An arginine stands out from a helix of the target, a bacterial SnoaL-like domain-containing protein, on a surface that also includes several loops. The binder is an 89-residue minibinder that meets this surface with two helices and the loop between them. Every structure and outcome here is computed, so the effects are plausible forecasts that no experiment has checked.

Target sequence: MTTAIEEKNTAFVLDALDTLFNKKDYEKAAQFWSDAYVQHSRHVPAGRDGLFGLVRSLSDIRFEYDMVIAKDDFVWVHSRYTSSATPAAMIALDILRIEDGKLVEHWDVLQDEPTRSESAGGYPMFGNTFPDEQ

Starting binder: SALLEQLRYIYEALRALEEAIENGGEEEVVVGDDGLRLTLENLKALYNFAKRLYEEQKDSITDEEEKEEMEEILEEMEELIKELEEMSQ

Here is the predicted structure of the unmutated complex.
Amino acid sequence: MTTAIEEKNTAFVLDALDTLFNKKDYEKAAQFWSDAYVQHSRHVPAGRDGLFGLVRSLSDIRFEYDMVIAKDDFVWVHSRYTSSATPAAMIALDILRIEDGKLVEHWDVLQDEPTRSESAGGYPMFGNTFPDEQ
Amino acid sequence: SALLEQLRYIYEALRALEEAIENGGEEEVVVGDDGLRLTLENLKALYNFAKRLYEEQKDSITDEEEKEEMEEILEEMEELIKELEEMSQ
């Protein structure tokens, strides 16, 4: 059972990610992330400014999601990130912690989105179709 | 290409940081007109990520002029990062 606060946290995280990655409204995006934000990802530079710097460096990056789970102060998002700078879309499990109405901490696990021939089981990692079958 | 644009972005930020340090001992560069502040450690992380993207794709890049520019920028950034690390010692 998802609580009211967990539903609110879900909406907050999705709005933050959309604002930063898709709308690229950095002024509004800064309102979602704490100035004490901690980043664990292998690929994302430290701090709020490091994250924003990464997004700015990939001007065509886009975010989408298909599954979200919230528990206590954590939101887990099954995400897909696309950019023409990368050889494949990156499928992510993003884990974000919320404290005092702000995003304060992030982890991720990533893999390159597989084509059908790369999938041992024959099912896509995201959505209902493989990227090479569009 | 978006990868070349990413490399150029990082390179220009590193050059701006070098200038900021030389002109006043700043530890961050302000990037863009929205007040984004990047440290050397931020820029090194961006460089490392972009370098990995290049290494993963280099054999698939067919535009030789673009590939040559990417390699030149990466070499220049590596040297500049070393210089900036020494300046911050």
């Amino acid at each position: 059972m998802t609580t009211a606060i967990e539903e609110k946290n879900t909406a907050f995280v999705l709005d933050a990610l959309d604002t930063l990655f898709n709308k690229k409204d950095y002024e509004k995006a800064a309102q979602f992330w704490s100035d004490a934000y901690v980043q664990h990802s292998r690929h994302v530079p430290a701090g709020r400014d490091g994250l924003f710097g990464l997004v700015r460096s990939l001007s065509d990056i886009r975010f989408e999601y298909d599954m979200v789970i919230a528990k206590d102060d954590f939101v887990w998002v099954h995400s897909r990130y696309t950019s023409s700078a990368t050889p494949a879309a990156m499928i992510a499990l993003d884990i974000l912690r919320i404290e005092d109405g702000k995003l304060v901490e992030h982890w991720d696990v990533l893999q390159d989105e597989p084509t059908r021939s790369e999938s041992a089981g024959g099912y896509p990692m995201f959505g209902n179709t493989f990227p090479d079958e569009q | 290409s978006a990868l070349l644009e990413q490399l150029r972005y990082i390179y220009e930020a590193l050059r701006a940081l070098e200038e900021a340090i030389e002109n006043g001992g700043e530890e961050e560069v302000v990037v863009g007109d929205d007040g984004l502040r990047l440290t050397l450690e931020n820029l090194k992380a961006l460089y490392n990520f972009a370098k990995r993207l290049y290494e993963e794709q280099k054999d698939s890049i067919t535009d030789e002029e673009e590939k040559e520019e990417m390699e030149e920028i990466l070499e220049e950034m590596e040297e500049l990062i070393k210089e900036l690390e020494e300046m911050s010692q």

At the outset, that arginine, the target's Arg56, forms a salt bridge with Asp34 in the binder's loop. The binder's first helix lies by the target's Ser57 and Ala85, and its second runs from the target's Pro45 to Pro87. All swaps are in the binder, and each step is compared with the running best, initially the starting design.

## Step 1: positions 42 and 56

Q: Swapping asparagine 42 to glutamine and glutamate 56 to arginine would impair recognition of the target. True?

A: Not true; recognition is predicted to improve. In the second helix, Gln42 keeps a hydrogen bond to the backbone of the target's Ala46 and adds contact with Pro45 and Gly50. The binder's Glu56 sat near the target's Asp112, like charge against like, whereas arginine forms a salt bridge there and touches Pro87. Relieving that repulsion probably helps, though neither swap is tested alone. Both carry forward.

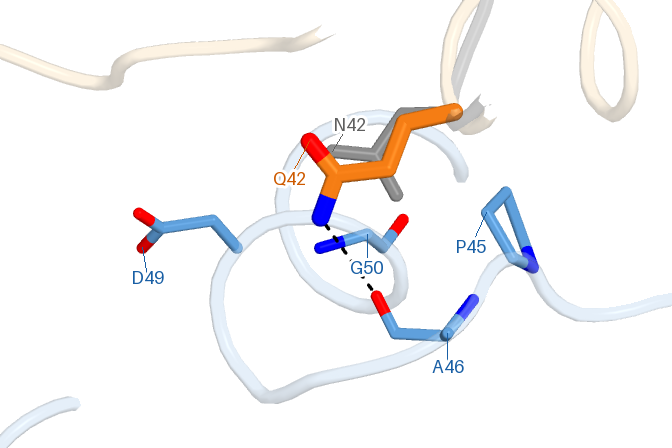
Asparagine 42 to glutamine near the target's Pro45, Ala46 and Gly50, with the old side chain gray, the new one orange and target residues blue. These views use one predicted model apiece and draw its polar contacts as dashes; the text counts only contacts that most of the models share.

## Step 2: positions 6, 9, 49 and 56

Q: Do glutamine 6 to valine, tyrosine 9 to glutamine, phenylalanine 49 to histidine and arginine 56 to tryptophan impair binding?

A: Yes, predicted binding is impaired. Val6 loses the target's Leu58, Gln9 only grazes its Arg56 and Ser57, and His49 loses its His43. Trp56 spreads across the target from Thr86 to Met90 but gives up the Asp112 salt bridge. Any of these losses could contribute.

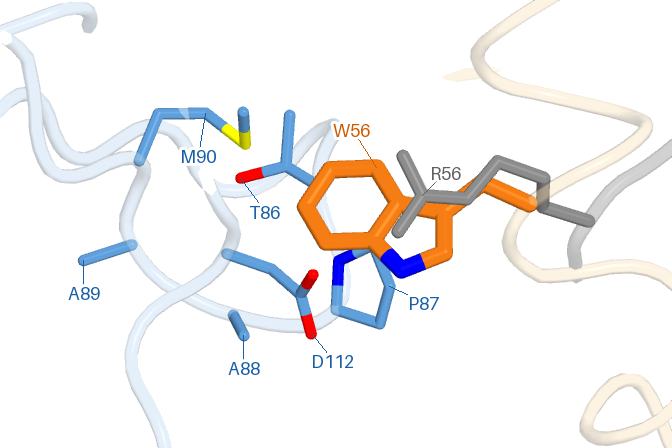
Arginine 56 to tryptophan beside the target's Thr86, Pro87, Met90 and Asp112.

## Step 3: position 5

Q: Is the glutamate 5 to asparagine variant predicted to be the better binder?

A: No, it is predicted to be comparable. Glu5, in the first helix, merely brushes the target's Ser59, and Asn5 makes no lasting contact, so little seems to be at stake. The running best stands.

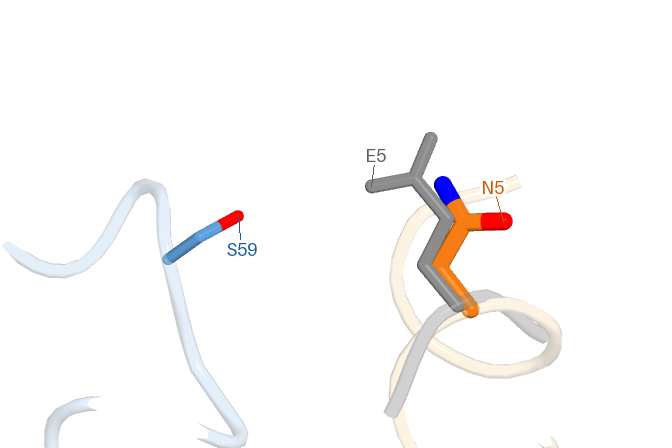
Glutamate 5 to asparagine near the target's Ser59.

## Step 4: positions 38, 42, 45 and 52

Q: Leucine 38 to isoleucine, glutamine 42 to phenylalanine, alanine 45 to valine and arginine 52 to glutamine would impair recognition. True?

A: True, predicted recognition falls sharply. The original residues touched the target's Asp49, Ala46, Pro45 and His43, respectively. Larger side chains at 42 and 45 might crowd the Pro45 loop, but the variant settles into no reliable placement, so there are no new contacts to consult.

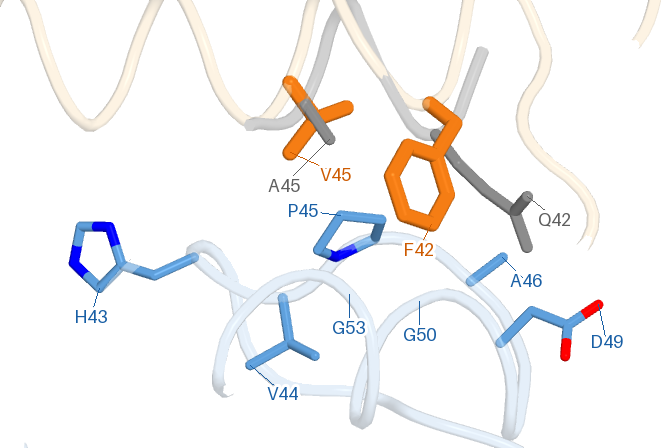
Glutamine 42 to phenylalanine and alanine 45 to valine near the target's Pro45, Ala46 and Gly50.

## Step 5: positions 46, 49, 57 and 60

Q: Do leucine 46 to methionine, phenylalanine 49 to tyrosine, glutamine 57 to lysine and serine 60 to arginine impair binding?

A: No; predicted binding is left intact, and the running best stays. Met46 keeps only Gly53 of its target neighbors, while Tyr49 preserves the ring's contacts with His43 and Leu54. Lys57 shifts a hydrogen bond from the target's Ala85 backbone to that of Ser84, and Arg60 skims Pro87. Gains and losses may cancel.

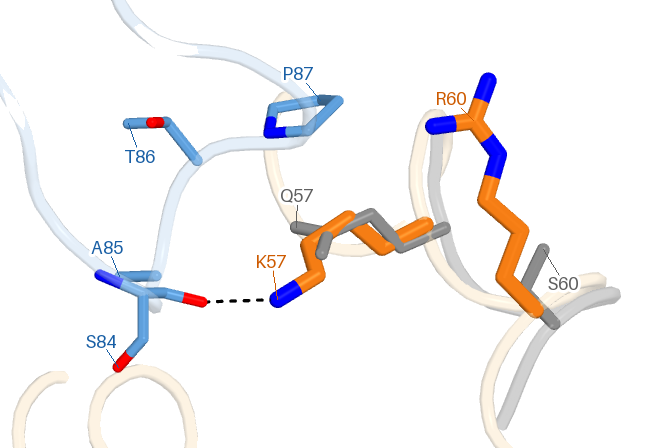
Glutamine 57 to lysine and serine 60 to arginine along the target's Ser84 to Pro87.

## Step 6: positions 2, 5, 49 and 56

Q: Is the variant with alanine 2 to leucine, glutamate 5 to arginine, phenylalanine 49 to isoleucine and arginine 56 to histidine the better binder?

A: No, it is predicted to be far worse. Leu2 trades the target's Ser84 for Asp60, Arg5 stays marginal, and Ile49 adds the target's Val44 and Pro45. His56 hardly reaches Asp112, and the binder's Leu53 loses the target's Thr86. The missing salt bridge, as in step 2, is one suspect among several.

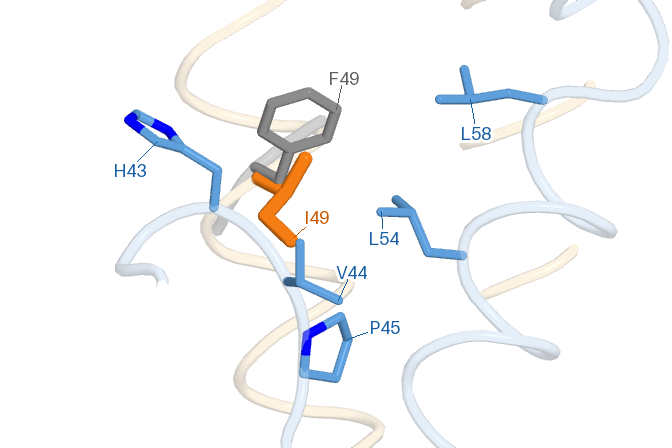
Phenylalanine 49 to isoleucine among the target's His43, Val44, Pro45 and Leu54.

## Step 7: position 6

Q: Glutamine 6 to aspartate would impair recognition. True?

A: True, recognition is predicted to suffer. Both side chains rest against the target's Ser57 and Leu58, so the contacts do not explain it. One possibility is that a short, charged group is costly to shield from water beside these uncharged residues.

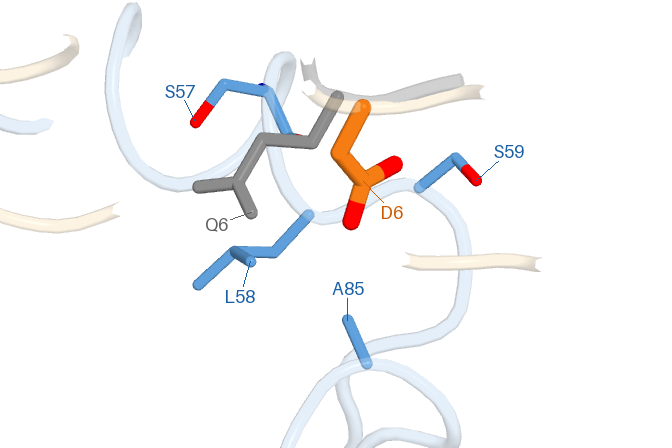
Glutamine 6 to aspartate beside the target's Ser57 and Leu58.

## Step 8: position 38

Q: Does leucine 38 to serine impair binding?

A: Yes, predicted binding is severely impaired. Leu38, in the binder's loop, lay against the target's Asp49; with serine, no dependable arrangement of the complex emerges. Leucine's nonpolar bulk may support the loop as well as touch the target.

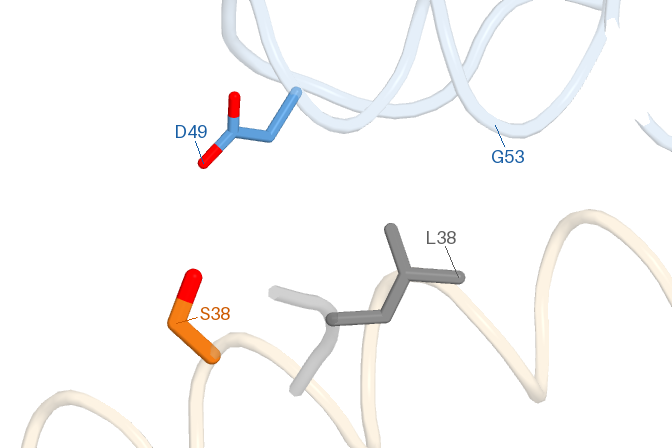
Leucine 38 to serine, laid onto the earlier design's pose, near the target's Asp49 and Gly53.

## Step 9: positions 6, 34, 41 and 57

Q: Is the variant with glutamine 6 to proline, aspartate 34 to glutamate, glutamate 41 to asparagine and glutamine 57 to methionine the better binder?

A: No, it is predicted to be worse. Glu34 keeps the salt bridge to the target's Arg56, position 41 remains out of contact, and Met57 exchanges a hydrogen bond for nonpolar contact along the target's Ala85 to Pro87. Pro6 keeps its neighbors, but the binder's Ala2 and Leu3 lose the target's Ala85, suggesting that proline distorts the first helix.

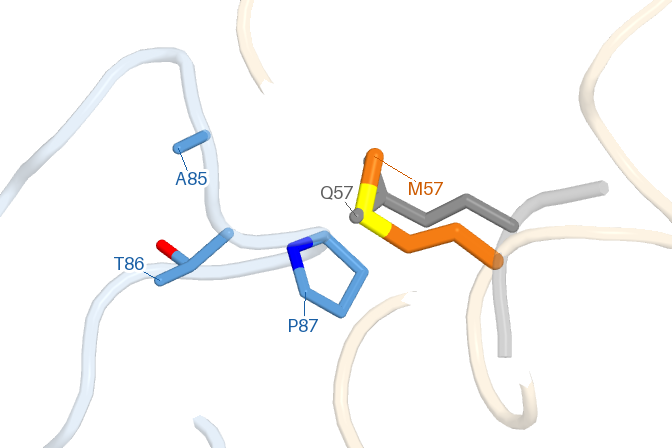
Glutamine 57 to methionine beside the target's Ala85, Thr86 and Pro87.

## Step 10: position 57

Q: Glutamine 57 to leucine would impair recognition. True?

A: True, modelled recognition weakens. Gln57 donated a hydrogen bond to the backbone of the target's Ala85, while leucine touches only Pro87. A shorter, branched side chain probably cannot reach far enough along this loop.

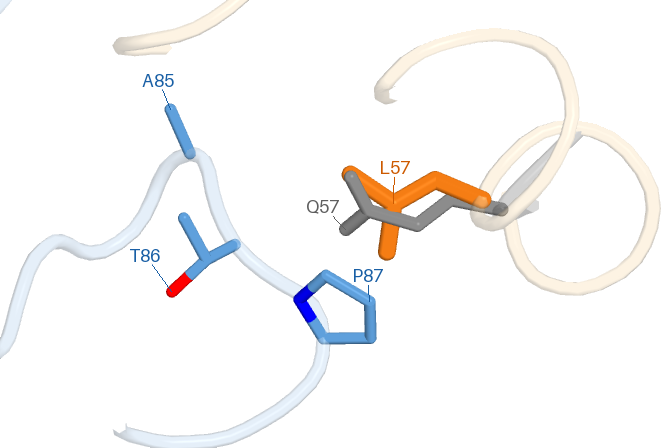
Glutamine 57 to leucine near the target's Ala85 and Pro87.

## Step 11: position 38

Q: Does leucine 38 to phenylalanine impair binding?

A: No; predicted binding holds level, and the running best is unchanged. The ring leans on the target's Gly53 instead of Asp49, and the binder's Leu36 moves toward the target's Tyr26 and Arg56. Phenylalanine seems to supply the bulk that serine lacked.

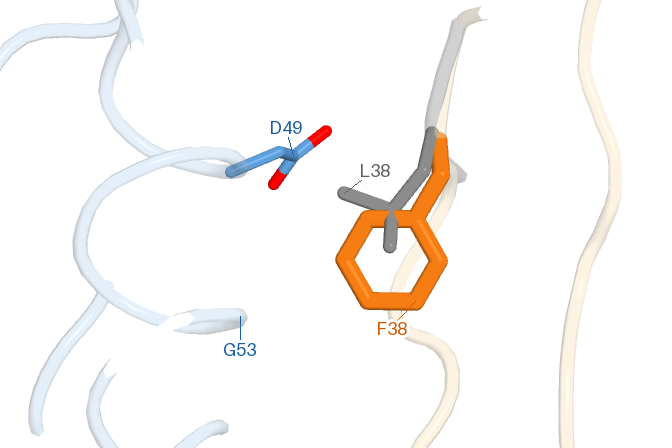
Leucine 38 to phenylalanine by the target's Asp49 and Gly53.

## Step 12: positions 3 and 9

Q: Is the variant with leucine 3 to phenylalanine and tyrosine 9 to arginine the better binder?

A: No, it is predicted to be much worse. Phe3 still meets the target's Ala85. Tyr9 lay against the target's Arg56 and Ser57, which Arg9 scarcely touches. Losing the ring and placing a positive charge near another arginine is the likelier cause, though it is not isolated.

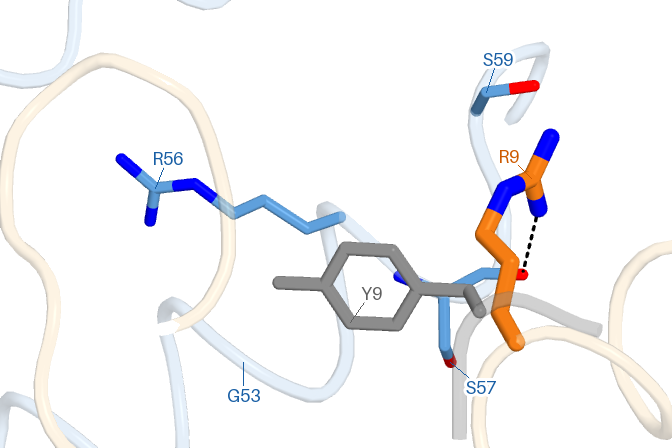
Tyrosine 9 to arginine near the target's Arg56, Ser57 and Ser59.

## Step 13: position 46

Q: Leucine 46 to methionine would impair recognition. True?

A: Not true; predicted recognition stays steady. Methionine keeps the target's Gly53 and Leu54 while letting go of Pro45. Either nonpolar side chain appears to suit this patch, and the running best retains leucine.

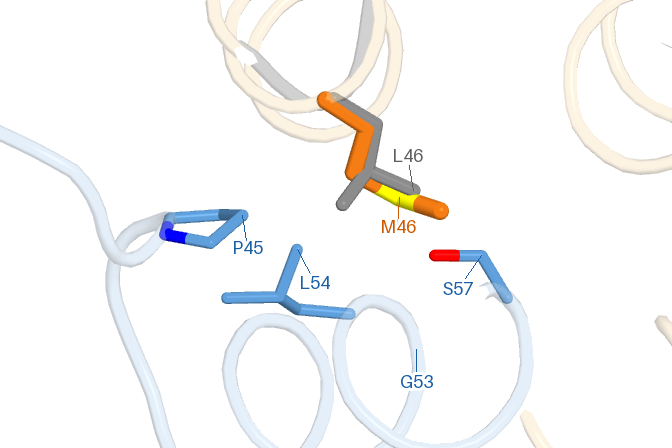
Leucine 46 to methionine among the target's Pro45, Gly53 and Leu54.

## Step 14: positions 53 and 57

Q: Do leucine 53 to valine and glutamine 57 to asparagine impair binding?

A: Yes, binding is expected to weaken. Val53 still meets the target's Thr86, but Asn57 loses the hydrogen bond to Ala85, and the binder's Arg56 slips off the target's Pro87. This fits a need for length at 57, although valine may share the cost.

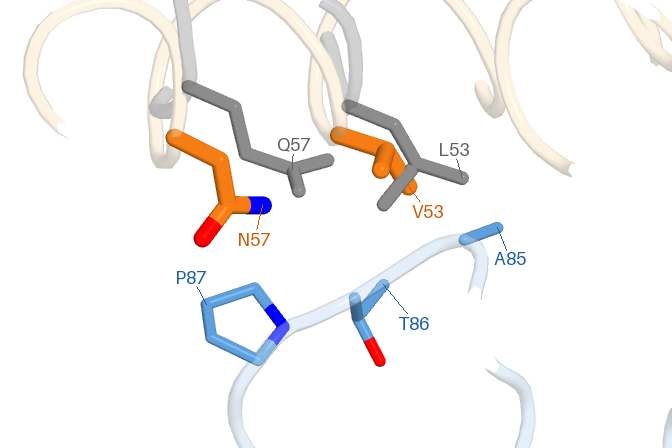
Leucine 53 to valine and glutamine 57 to asparagine beside the target's Ala85, Thr86 and Pro87.

## Step 15: position 52

Q: Is the arginine 52 to glutamate variant the better binder?

A: Yes, it is predicted to be better, and becomes the running best. Arg52, in the second helix, made a hydrogen bond to the target's His43 but brought a positive charge near the target's Arg42. Glu52 forms a salt bridge with that arginine, which apparently outweighs the lost bond.

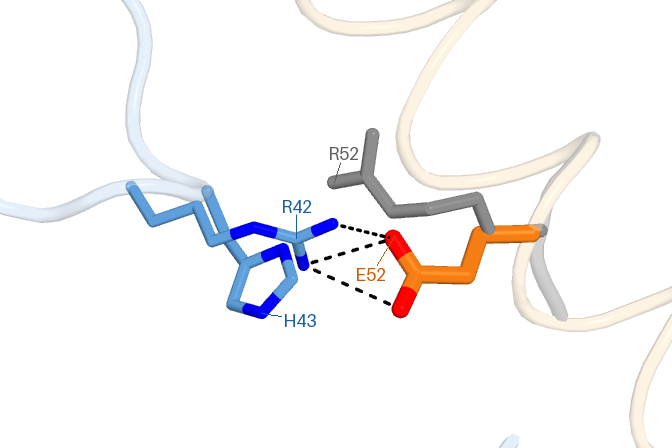
Arginine 52 to glutamate by the target's Arg42 and His43.

## Step 16: positions 6, 32, 36 and 53

Q: Glutamine 6 to leucine, glycine 32 to aspartate, leucine 36 to asparagine and leucine 53 to asparagine would impair recognition. True?

A: True, the predicted loss is large. Leu6 and Asn53 keep their contacts, and Asp32 gains a salt bridge to the target's Arg56. Asn36 bonds to the backbone of the target's Asp49 but abandons Phe52, while the binder's Leu38 and Tyr9 also lose contacts. The new polar links may come at the price of a well-seated loop.

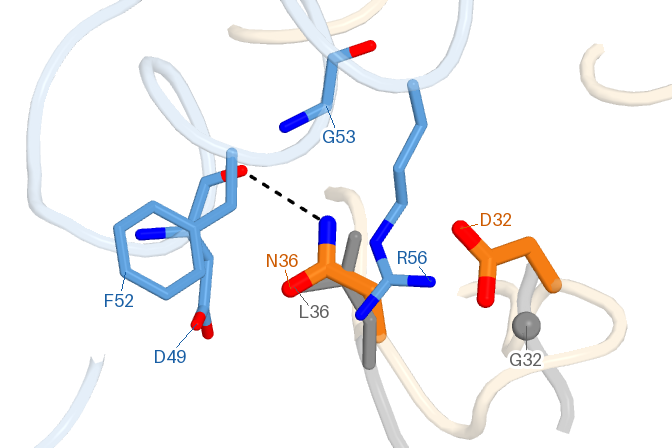
Glycine 32 to aspartate and leucine 36 to asparagine near the target's Asp49, Phe52 and Arg56.

## Step 17: positions 36 and 38

Q: Do leucine 36 to lysine and leucine 38 to tyrosine impair binding?

A: Yes, computed binding declines. Lys36 forms a salt bridge with the target's Asp49 but leaves Phe52, and Tyr38 keeps Gly53 while losing Asp49. Again, a polar gain seems not to replace nonpolar contact with the target's aromatic ring.

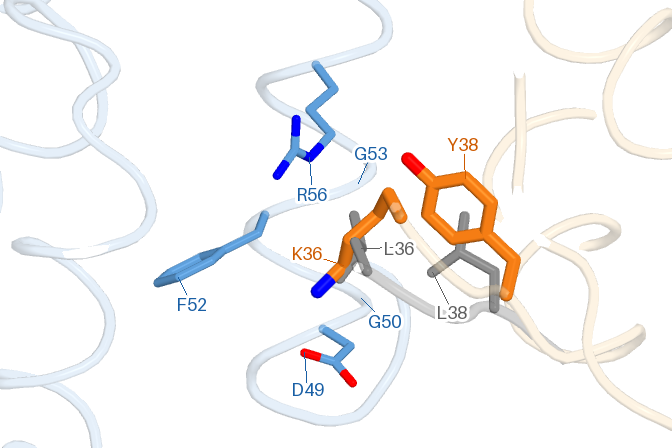
Leucine 36 to lysine and leucine 38 to tyrosine near the target's Asp49, Phe52 and Gly53.

## Step 18: positions 53 and 57

Q: Is the variant with leucine 53 to asparagine and glutamine 57 to methionine the better binder?

A: No, it is predicted to be comparable, so the running best remains. Asn53 adds the target's Pro87 to Thr86. Met57 gives up the hydrogen bond yet still lies along the target's Ala85 to Pro87, suggesting that reach can stand in for that bond.

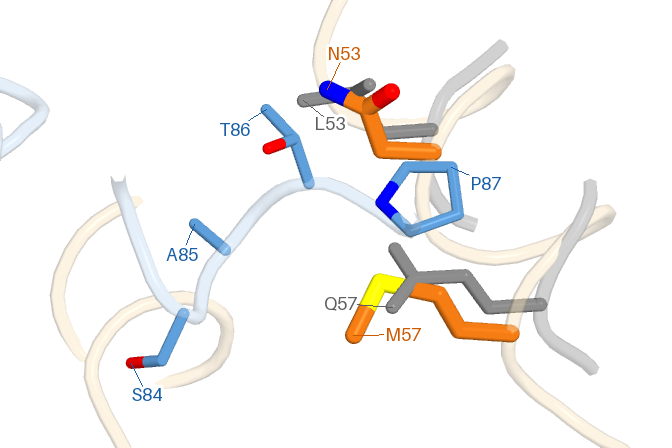
Leucine 53 to asparagine and glutamine 57 to methionine along the target's Ala85, Thr86 and Pro87.

## Step 19: positions 36, 42, 53 and 57

Q: Leucine 36 to isoleucine, glutamine 42 to asparagine, leucine 53 to asparagine and glutamine 57 to methionine would impair recognition. True?

A: Not true; predicted recognition improves, and all four carry forward. Ile36 keeps the target's Asp49 and Phe52 and adds Tyr26 and Arg56. The backbone of the binder's Arg37 now bonds to Asp49, though Leu38 loses its target contacts. The restored Asn42 drops the target's Gly50 but keeps the Ala46 bond. Positions 53 and 57 behave as in step 18, where they were neutral, so the gain plausibly involves 36, 42 or the combination.

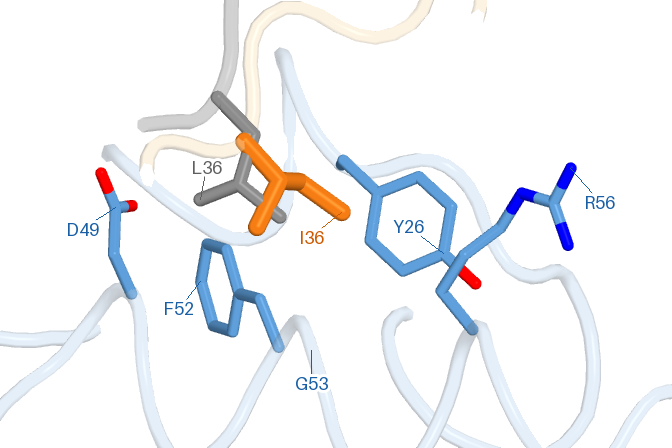
Leucine 36 to isoleucine among the target's Tyr26, Asp49, Phe52 and Arg56.

## The resulting design

Step 19 gives the overall best, predicted to bind far better than the start, with a confidently modelled interface. It differs from the start at Ile36, Glu52, Asn53, Arg56 and Met57.

Final binder: SALLEQLRYIYEALRALEEAIENGGEEEVVVGDDGIRLTLENLKALYNFAKENYERMKDSITDEEEKEEMEEILEEMEELIKELEEMSQ

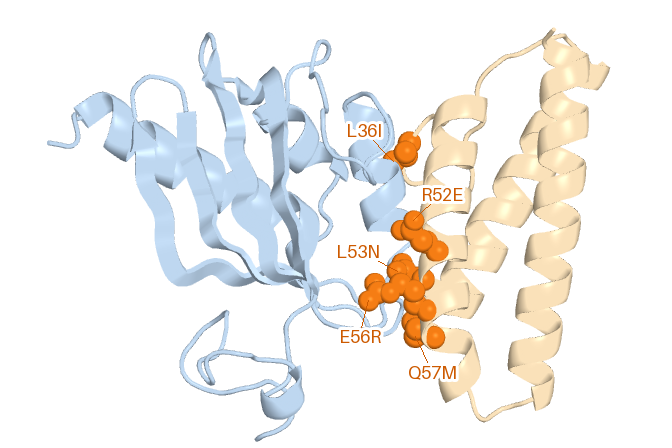
The final complex, with the target pale blue, the binder pale orange and side chains that differ from the start as orange spheres.

## What this target wants

The predictions favor matched charges along the binder's second helix: glutamate at 52 for the target's Arg42, and arginine at 56 for its Asp112. Nonpolar Leu46 and aromatic Phe49 cover the target's Leu54, while an amide at 42 bonds to its Ala46 backbone. Position 57 suits a long, unbranched side chain that reaches the target's Ala85.

In the binder's loop, the predictions favor an acid at 34 for the target's Arg56, a branched nonpolar residue at 36 against its Phe52, and leucine or phenylalanine at 38. In the first helix, they favor keeping Gln6 and Tyr9 beside the target's Ser57.

They disfavor aspartate at 6, serine at 38, and arginine at 52 or leucine at 57. Less certainly, since these changes came in groups, they also argue against polar residues at 36, losing the ring at 9 and giving up the salt bridge at 56.